# A Nanobody Against a Response Regulatory Domain

An exposed aromatic patch bordered by acidic residues poses a double problem: a binder must cover the rings while leaving the nearby charges paired or solvated. The target, a response regulatory domain-containing protein from Flavobacteriaceae, presented such a site to a 120-residue nanobody.

Target sequence: MAENTRILVVDDDSGIGEMLKTLLEFYGFEVTVSEKPDETEEIIKEKNIDLVMLDMLISGVNGTDVCARLRKNEATSEIPILMMSALHDAGLKCRNAGANDFIAKPFEMEDLIAKINKILDKKESQS

Starting nanobody: EVQLVESGGGLVQPGGSLTLSCAASGFTLSNYRLAWYRQAPGKKRELVAGVNEDGKTIYMDSVKGRFTISRDNAKNSVYLQMNSLRAEDTAVYYCAAIRLRGSHTVQQYWGQGTLVTVSS

Computed backbone of the complex, before any changes:
């Protein structure tokens, strides 16, 4: 039985986190929000997260460092990561840190959904 | 053939009201999440309001309190009541039917759009 994809949003702006949770749940995804980057690995395990949306700046922590940390941990090294940033040209930096893709803020839900689908479709076809 | 057809757009003065309608043919809306999007000139298309299969609604902050989405499964239709219209509401409005296929594939059907112009 197929289960809806479980997404973890890591962003210290509670307004953005709640908005993304509301919108993504409307589309049928299961969503967990965290404002604390050091919880990320634990939540991934506890909630069986399928994809992480990771803000580039989280309470002064560089999200690319969090992304690199996830890649070094065998338990999380293969998890799909979509990074978010207000910097439109941050895509290469995010990919160099190990992210699967990048989306610039502000973004529209159509663009977000397309990137989520693309990341998850690629993982399925490569497994 | 799957079709969504919007109607009810037009020219209205600030403070006025309009009701948009969207009727489906070729499929039954009851199993879909339904939404209205809009695209203003020079801007990306944005979600305005949504209603899920159980009748739960969402609204963007800019329209909350002024717009009401509703569905009528017996008429295979979805509506957008727009009150207290402002110039910034000028856009082409699109009806969408949305469902999740499998774990993550979002299937969307779109109408052709109906123009709403708010101008004095």
């Amino acid at each position: 039985m197929a289960e809806n994809t479980r997404i973890l949003v890591v962003d210290d702006d509670s307004g953005i986190g709640e908005m993304l949770k509301t919108l993504l749940e409307f589309y049928g995804f299961e969503v967990t929000v965290s404002e604390k980057p050091d919880e990320t690995e634990e939540i991934i395990k506890e909630k069986n997260i399928d994809l992480v949306m990771l803000d580039m700046l989280i309470s002064g922590v560089n999200g690319t460092d969090v992304c690199a940390r996830l890649r070094k941990n065998e338990a999380t090294s293969e998890i799909p990561i979509l990074m978010m940033s207000a910097l439109h040209d941050a895509g290469l930096k995010c990919r160099n840190a190990g992210a699967n893709d990048f989306i610039a803020k502000p973004f529209e839900m159509e663009d977000l959904i397309a990137k989520i689908n693309k990341i998850l479709d690629k993982k399925e076809s490569q497994s | 053939e799957v079709q969504l057809v919007e109607s009810g757009g037009g020219l209205v003065q600030p403070g006025g009201s309009l009701t948009l309608s969207c009727a489906a043919s070729g499929f039954t809306l009851s199993n879909y999440r339904l939404a209205w999007y809009r695209q203003a000139p020079g801007k990306k298309r944005e979600l305005v309001a949504g209603v899920n299969e159980d009748g739960k609604t969402i609204y963007m902050d800019s329209v909350k309190g002024r717009f009401t989405i509703s569905r009528d499964n017996a008429k295979n239709s979805v509506y957008l009541q727009m009150n207290s219209l402002r110039a910034e509401d000028t856009a082409v409005y699109y009806c969408a039917a949305i469902r999740l296929r499998g774990s993550h594939t979002v299937q969307q059907y779109w109408g052709q759009g109906t123009l709403v112009t708010v101008s004095s």

All structures and effects on binding were computational predictions, not measurements. Residues are numbered sequentially along each chain, without an antibody numbering scheme.

In the starting model, binder Arg33, Ala35, Tyr37, Ile58 and Ile98 surrounded target Phe26 and Tyr27. Framework Lys44 and Arg45 formed salt bridges with target Asp111 and Glu110, respectively. Each round was compared with the incumbent, the best design up to that point.

## CDR3 beside the target's Phe29

In round 1, the Leu100Tyr substitution reduced predicted affinity. Leucine had rested against target Asn4, Gly28 and Phe29, whereas tyrosine lay against Tyr27 and Gly28. The binder shifted and both framework salt bridges opened, suggesting that the ring could not fit without disturbing distant contacts.

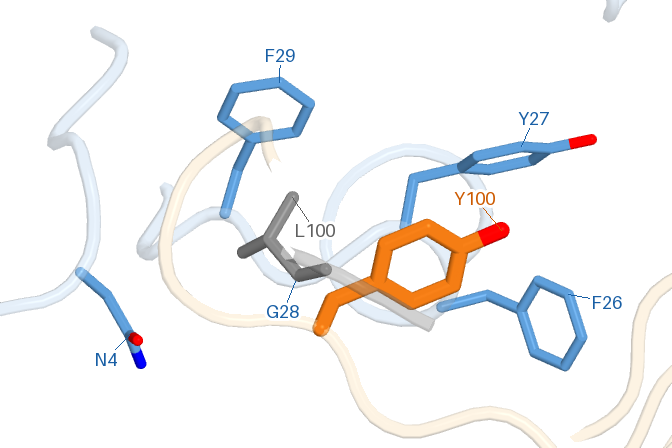
Leu100Tyr, with the old side chain gray, the new one orange, and target Asn4, Phe26, Tyr27, Gly28 and Phe29 blue. Dashes in these pictures mark polar contacts in a single prediction; the text goes by what most predictions agree on, which may be fewer bonds.

After Val106Trp in round 2, modelled binding deteriorated sharply. Tryptophan kept valine's contacts with target Tyr27, Phe29 and Ile113 and reached Asn117, but binder Lys44 lost its salt bridge and Leu100 left target Asn4 and Gly28. The bulky indole probably displaced its neighbours.

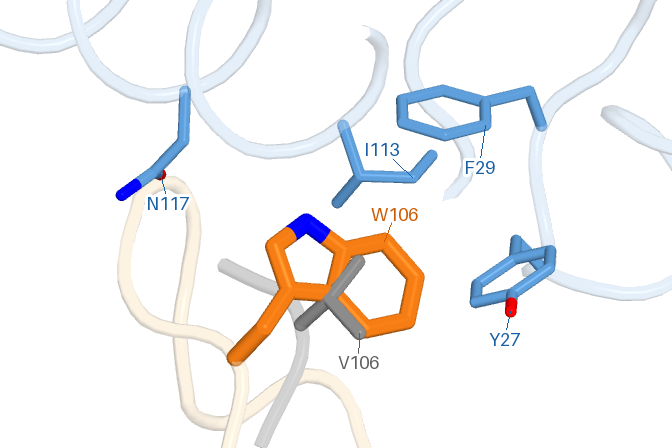
Val106Trp among target Tyr27, Phe29, Ile113 and Asn117.

## Around the target's Phe26 and Tyr27

Once Ile58Lys was made in round 3, the binder was expected to grip far more loosely than the incumbent. This CDR2 isoleucine had covered target Thr22 and Phe26, and the variant could not be placed reliably on the target. The cost of burying a charge there was a likely cause.

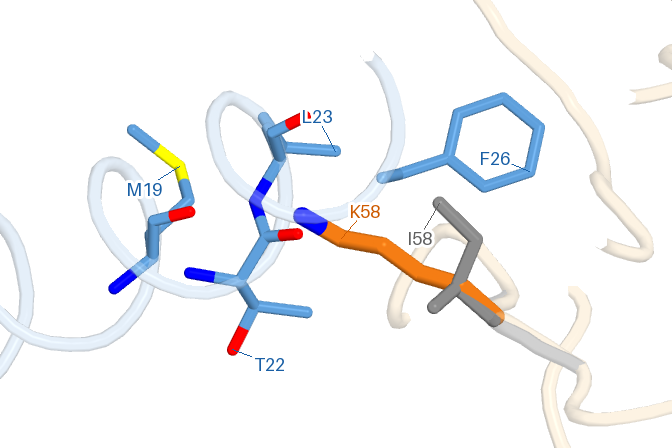
Ile58Lys overlaid on the incumbent's pose, near target Met19, Thr22, Leu23 and Phe26.

With Leu100Phe in round 4, computed affinity decreased steeply. No dependable binding arrangement replaced leucine's fit against target Asn4, Gly28 and Phe29. Since phenylalanine lacks tyrosine's hydroxyl, the rigid ring appeared to be the liability they shared.

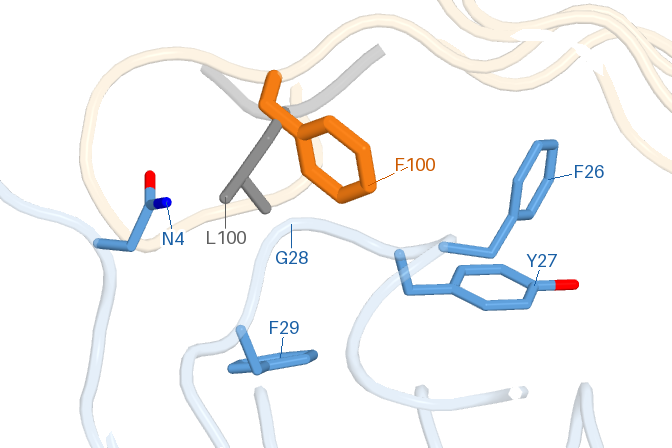
Leu100Phe beside target Asn4, Phe26, Tyr27, Gly28 and Phe29.

The Ala35Arg substitution of round 5 greatly reduced predicted affinity. Alanine's methyl group had sat directly against target Phe26, and with arginine the docking became uncertain. A long, charged side chain probably had no room so close to the ring.

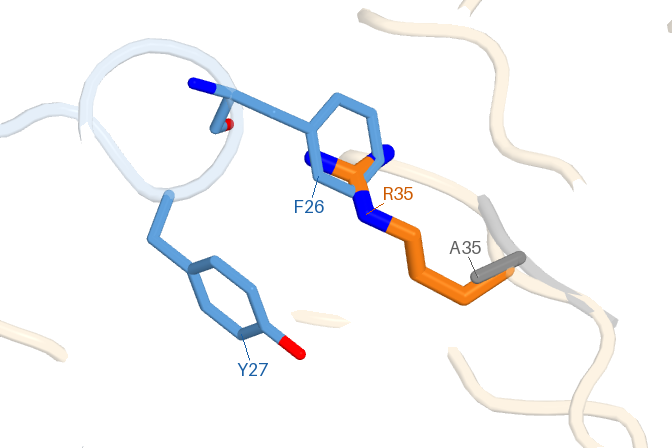
Ala35Arg superimposed on the incumbent's pose, with target Phe26 and Tyr27.

Following Arg33Tyr/Ser103Lys/Gln108Met in round 6, modelled binding deteriorated severely. Binder Arg33 had lain across target Phe26 and Tyr27 and hydrogen-bonded to the Phe26 backbone. Ser103 had paired its backbone with that of target Thr5, while Gln108 only grazed Tyr27. The variant gave no trustworthy complex, and the loss could not be assigned to one mutation.

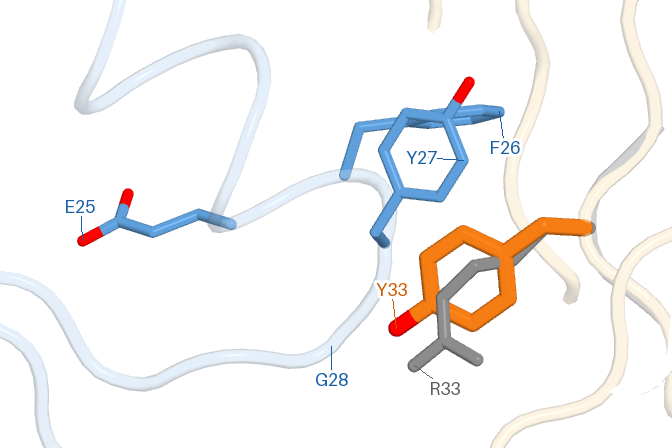
Arg33Tyr laid onto the incumbent's pose, beside target Glu25, Phe26, Tyr27 and Gly28.

Carrying Leu34Lys/Leu100Tyr/His104Phe, the round 7 binder was predicted to hold the target much more weakly than the incumbent. Its position was unresolved. Binder His104 had contacted target Leu120 and made a hydrogen bond to Asp121 that phenylalanine could not supply. Leu34 had scarcely met target Phe26, but this position usually faces the nanobody core, where lysine is costly. Either mutation may have compounded the penalty already seen for Leu100Tyr.

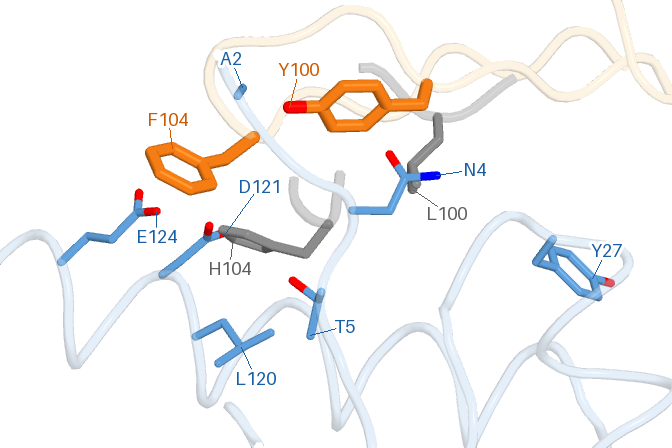
His104Phe and Leu100Tyr on the incumbent's pose, with target residues including Asn4, Tyr27, Leu120 and Asp121.

With Arg33Ile/Val51Met/Gly102Asn in round 8, expected affinity fell sharply, and no convincing complex emerged. Isoleucine could not reproduce arginine's hydrogen bond to target Phe26. Binder Val51 and Gly102 had only brushed target Phe26 and Asn4, respectively, although replacing them might have altered the loops. These effects could not be separated.

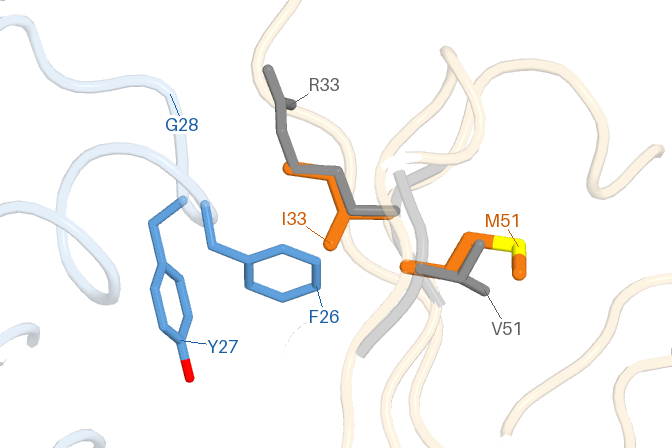
Arg33Ile and Val51Met overlaid on the incumbent's pose, near target Phe26, Tyr27 and Gly28.

In round 9, the Arg33Asn substitution greatly lowered predicted affinity and left the binding orientation in doubt. Asparagine can donate hydrogen bonds, but it was probably too short to span target Phe26 and Tyr27 and reach the backbone. Losing arginine could therefore have been enough to account for rounds 6 and 8.

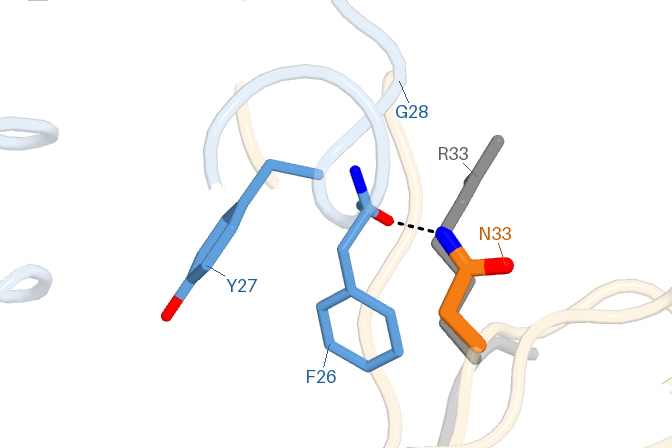
Arg33Asn beside target Phe26, Tyr27 and Gly28.

## The CDR2 and CDR3 flanks

After Val106Leu in round 10, modelled binding remained comparable. Leucine retained target Tyr27 and Ile113 but gave up Phe29. Elsewhere, binder His104 gained contact with target Asn117, Leu100 exchanged Asn4 for Tyr27, and Lys44 lost its salt bridge. The changes apparently balanced, and valine was kept.

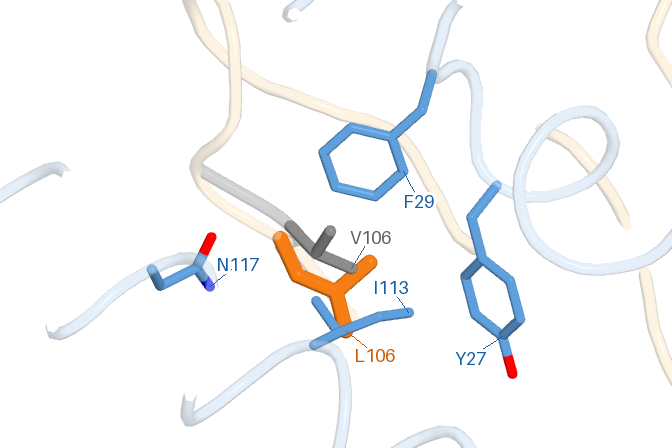
Val106Leu among target Tyr27, Phe29, Ile113 and Asn117.

Once Ile58Arg was introduced in round 11, the predicted grip was far looser than the incumbent's. As with lysine, no reliable pose was found. Together, the two variants suggested that the surface of target Thr22 and Phe26 suited a compact nonpolar partner better than a long cation.

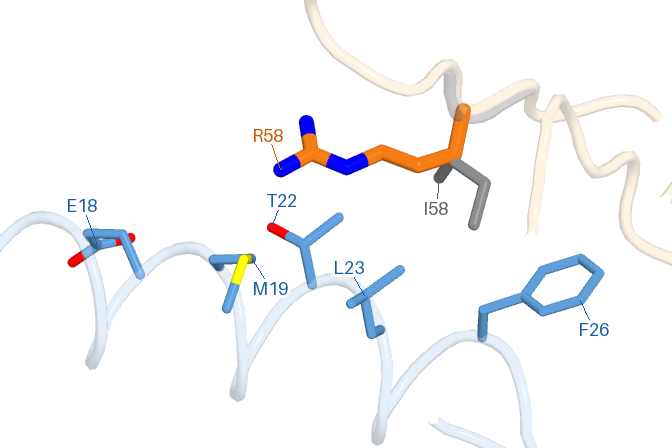
Ile58Arg superimposed on the incumbent's pose, near target Glu18, Met19, Thr22, Leu23 and Phe26.

With Glu53Met in round 12, computed affinity increased. Neither residue at this CDR2 position touched the target consistently, so direct contacts did not explain the gain. Removing a negative charge may have eased long-range repulsion from the acidic target. The variant became the incumbent.

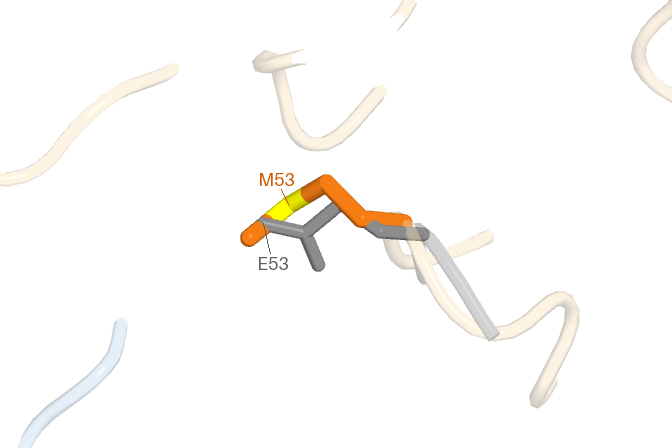
Glu53Met, with no target residue close enough to be drawn.

Made on this incumbent in round 13, the Val106Leu substitution reduced predicted affinity. Leucine again lost target Phe29, along with a hydrogen bond that valine's backbone now made to Asn117. Binder Met60 also left target Leu23, and the Lys44 salt bridge opened. New contacts elsewhere in CDR3 apparently did not compensate, so a previously neutral mutation carried a cost in this background. Valine stayed.

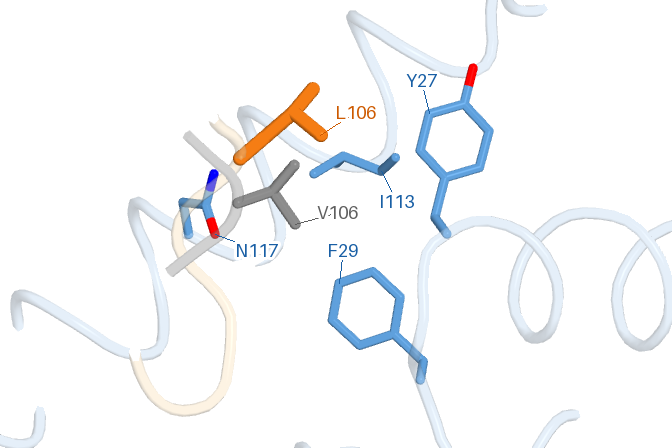
Val106Leu in the Glu53Met background, with target Tyr27, Phe29, Ile113 and Asn117.

After Val51Asp in round 14, modelled binding deteriorated greatly. Both side chains made only glancing contact with target Phe26, which left the result unexplained. This position commonly points into the nanobody's interior, where a carboxylate could have unsettled the support for CDR2.

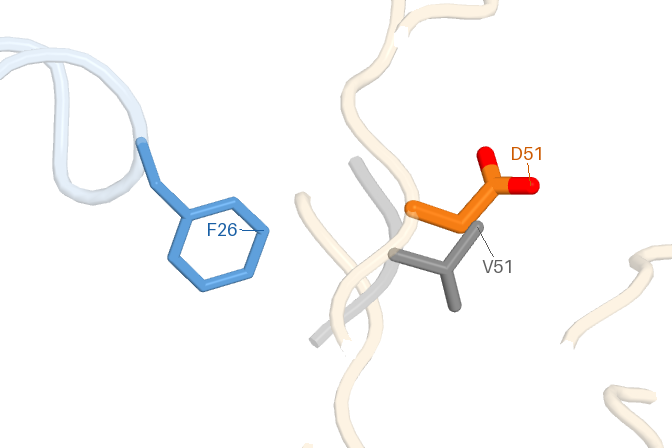
Val51Asp near target Phe26.

## CDR3 and the acidic rim

With Leu100Lys/His104Arg/Gln108Met in round 15, the binder was predicted to grip more tightly than the incumbent, which it replaced. Lys100 traded leucine's packing for a hydrogen bond to the backbone of target Glu3. Arg104 gave up histidine's hydrogen bonds to target Asp121 and Glu124 but stayed against Leu120, formed a salt bridge with Asp50, and bonded through its backbone to Thr5. Met108 settled against target Tyr27, which glutamine had hardly reached.

The rest of the loop adjusted. Binder Arg101 paired with target Asp121 and Thr105 met Asn117 and Leu120, while Ser103 released Thr5 and Val106 left Tyr27. Better charge complementarity was a plausible explanation, but none of the three mutations was tested alone.

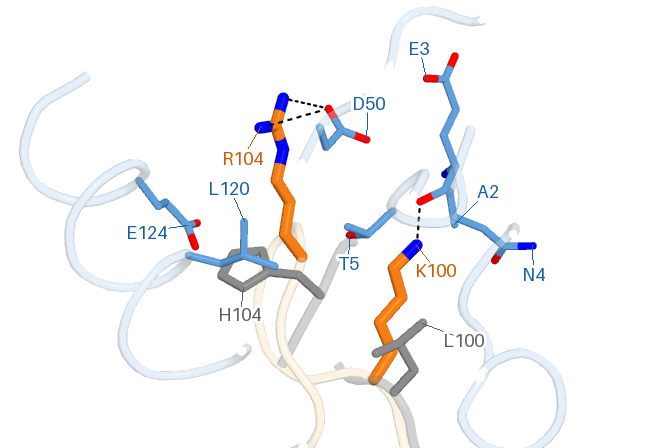
His104Arg and Leu100Lys among target Ala2, Glu3, Asn4, Thr5, Asp50, Leu120 and Glu124.

## The whole interface

The best design carried Glu53Met/Leu100Lys/His104Arg/Gln108Met. It had a confidently modelled interface and was predicted to bind far better than the starting nanobody.

Final sequence: EVQLVESGGGLVQPGGSLTLSCAASGFTLSNYRLAWYRQAPGKKRELVAGVNMDGKTIYMDSVKGRFTISRDNAKNSVYLQMNSLRAEDTAVYYCAAIRKRGSRTVQMYWGQGTLVTVSS

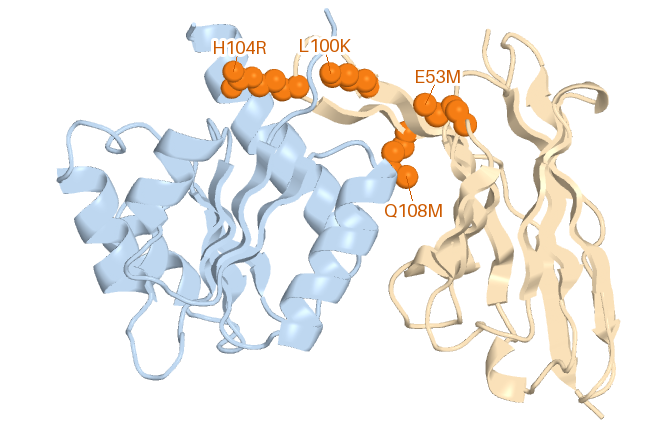
The final complex, with the target pale blue, the binder pale orange, and side chains that differ from the start as orange spheres.

The predictions favored a close fit around target Phe26, Tyr27 and Phe29. On the binder, this meant arginine at 33, a small residue at 35, and branched nonpolar side chains at 58 and 106, with valine preferred at 106. Binder Tyr37 and Ile98 and the salt-bridging Lys44 and Arg45 also contributed contacts, although they were never varied.

Around that center, the predictions favored methionine over glutamate at 53 and, as a set, flexible cations at 100 and 104 with methionine at 108. They disfavored aromatic rings at 100 and 106, long cations at 35 and 58, and aspartate at 51. Added positive charge thus appeared to suit the target's acidic rim, while its aromatic patch was better served by the snug packing already in place.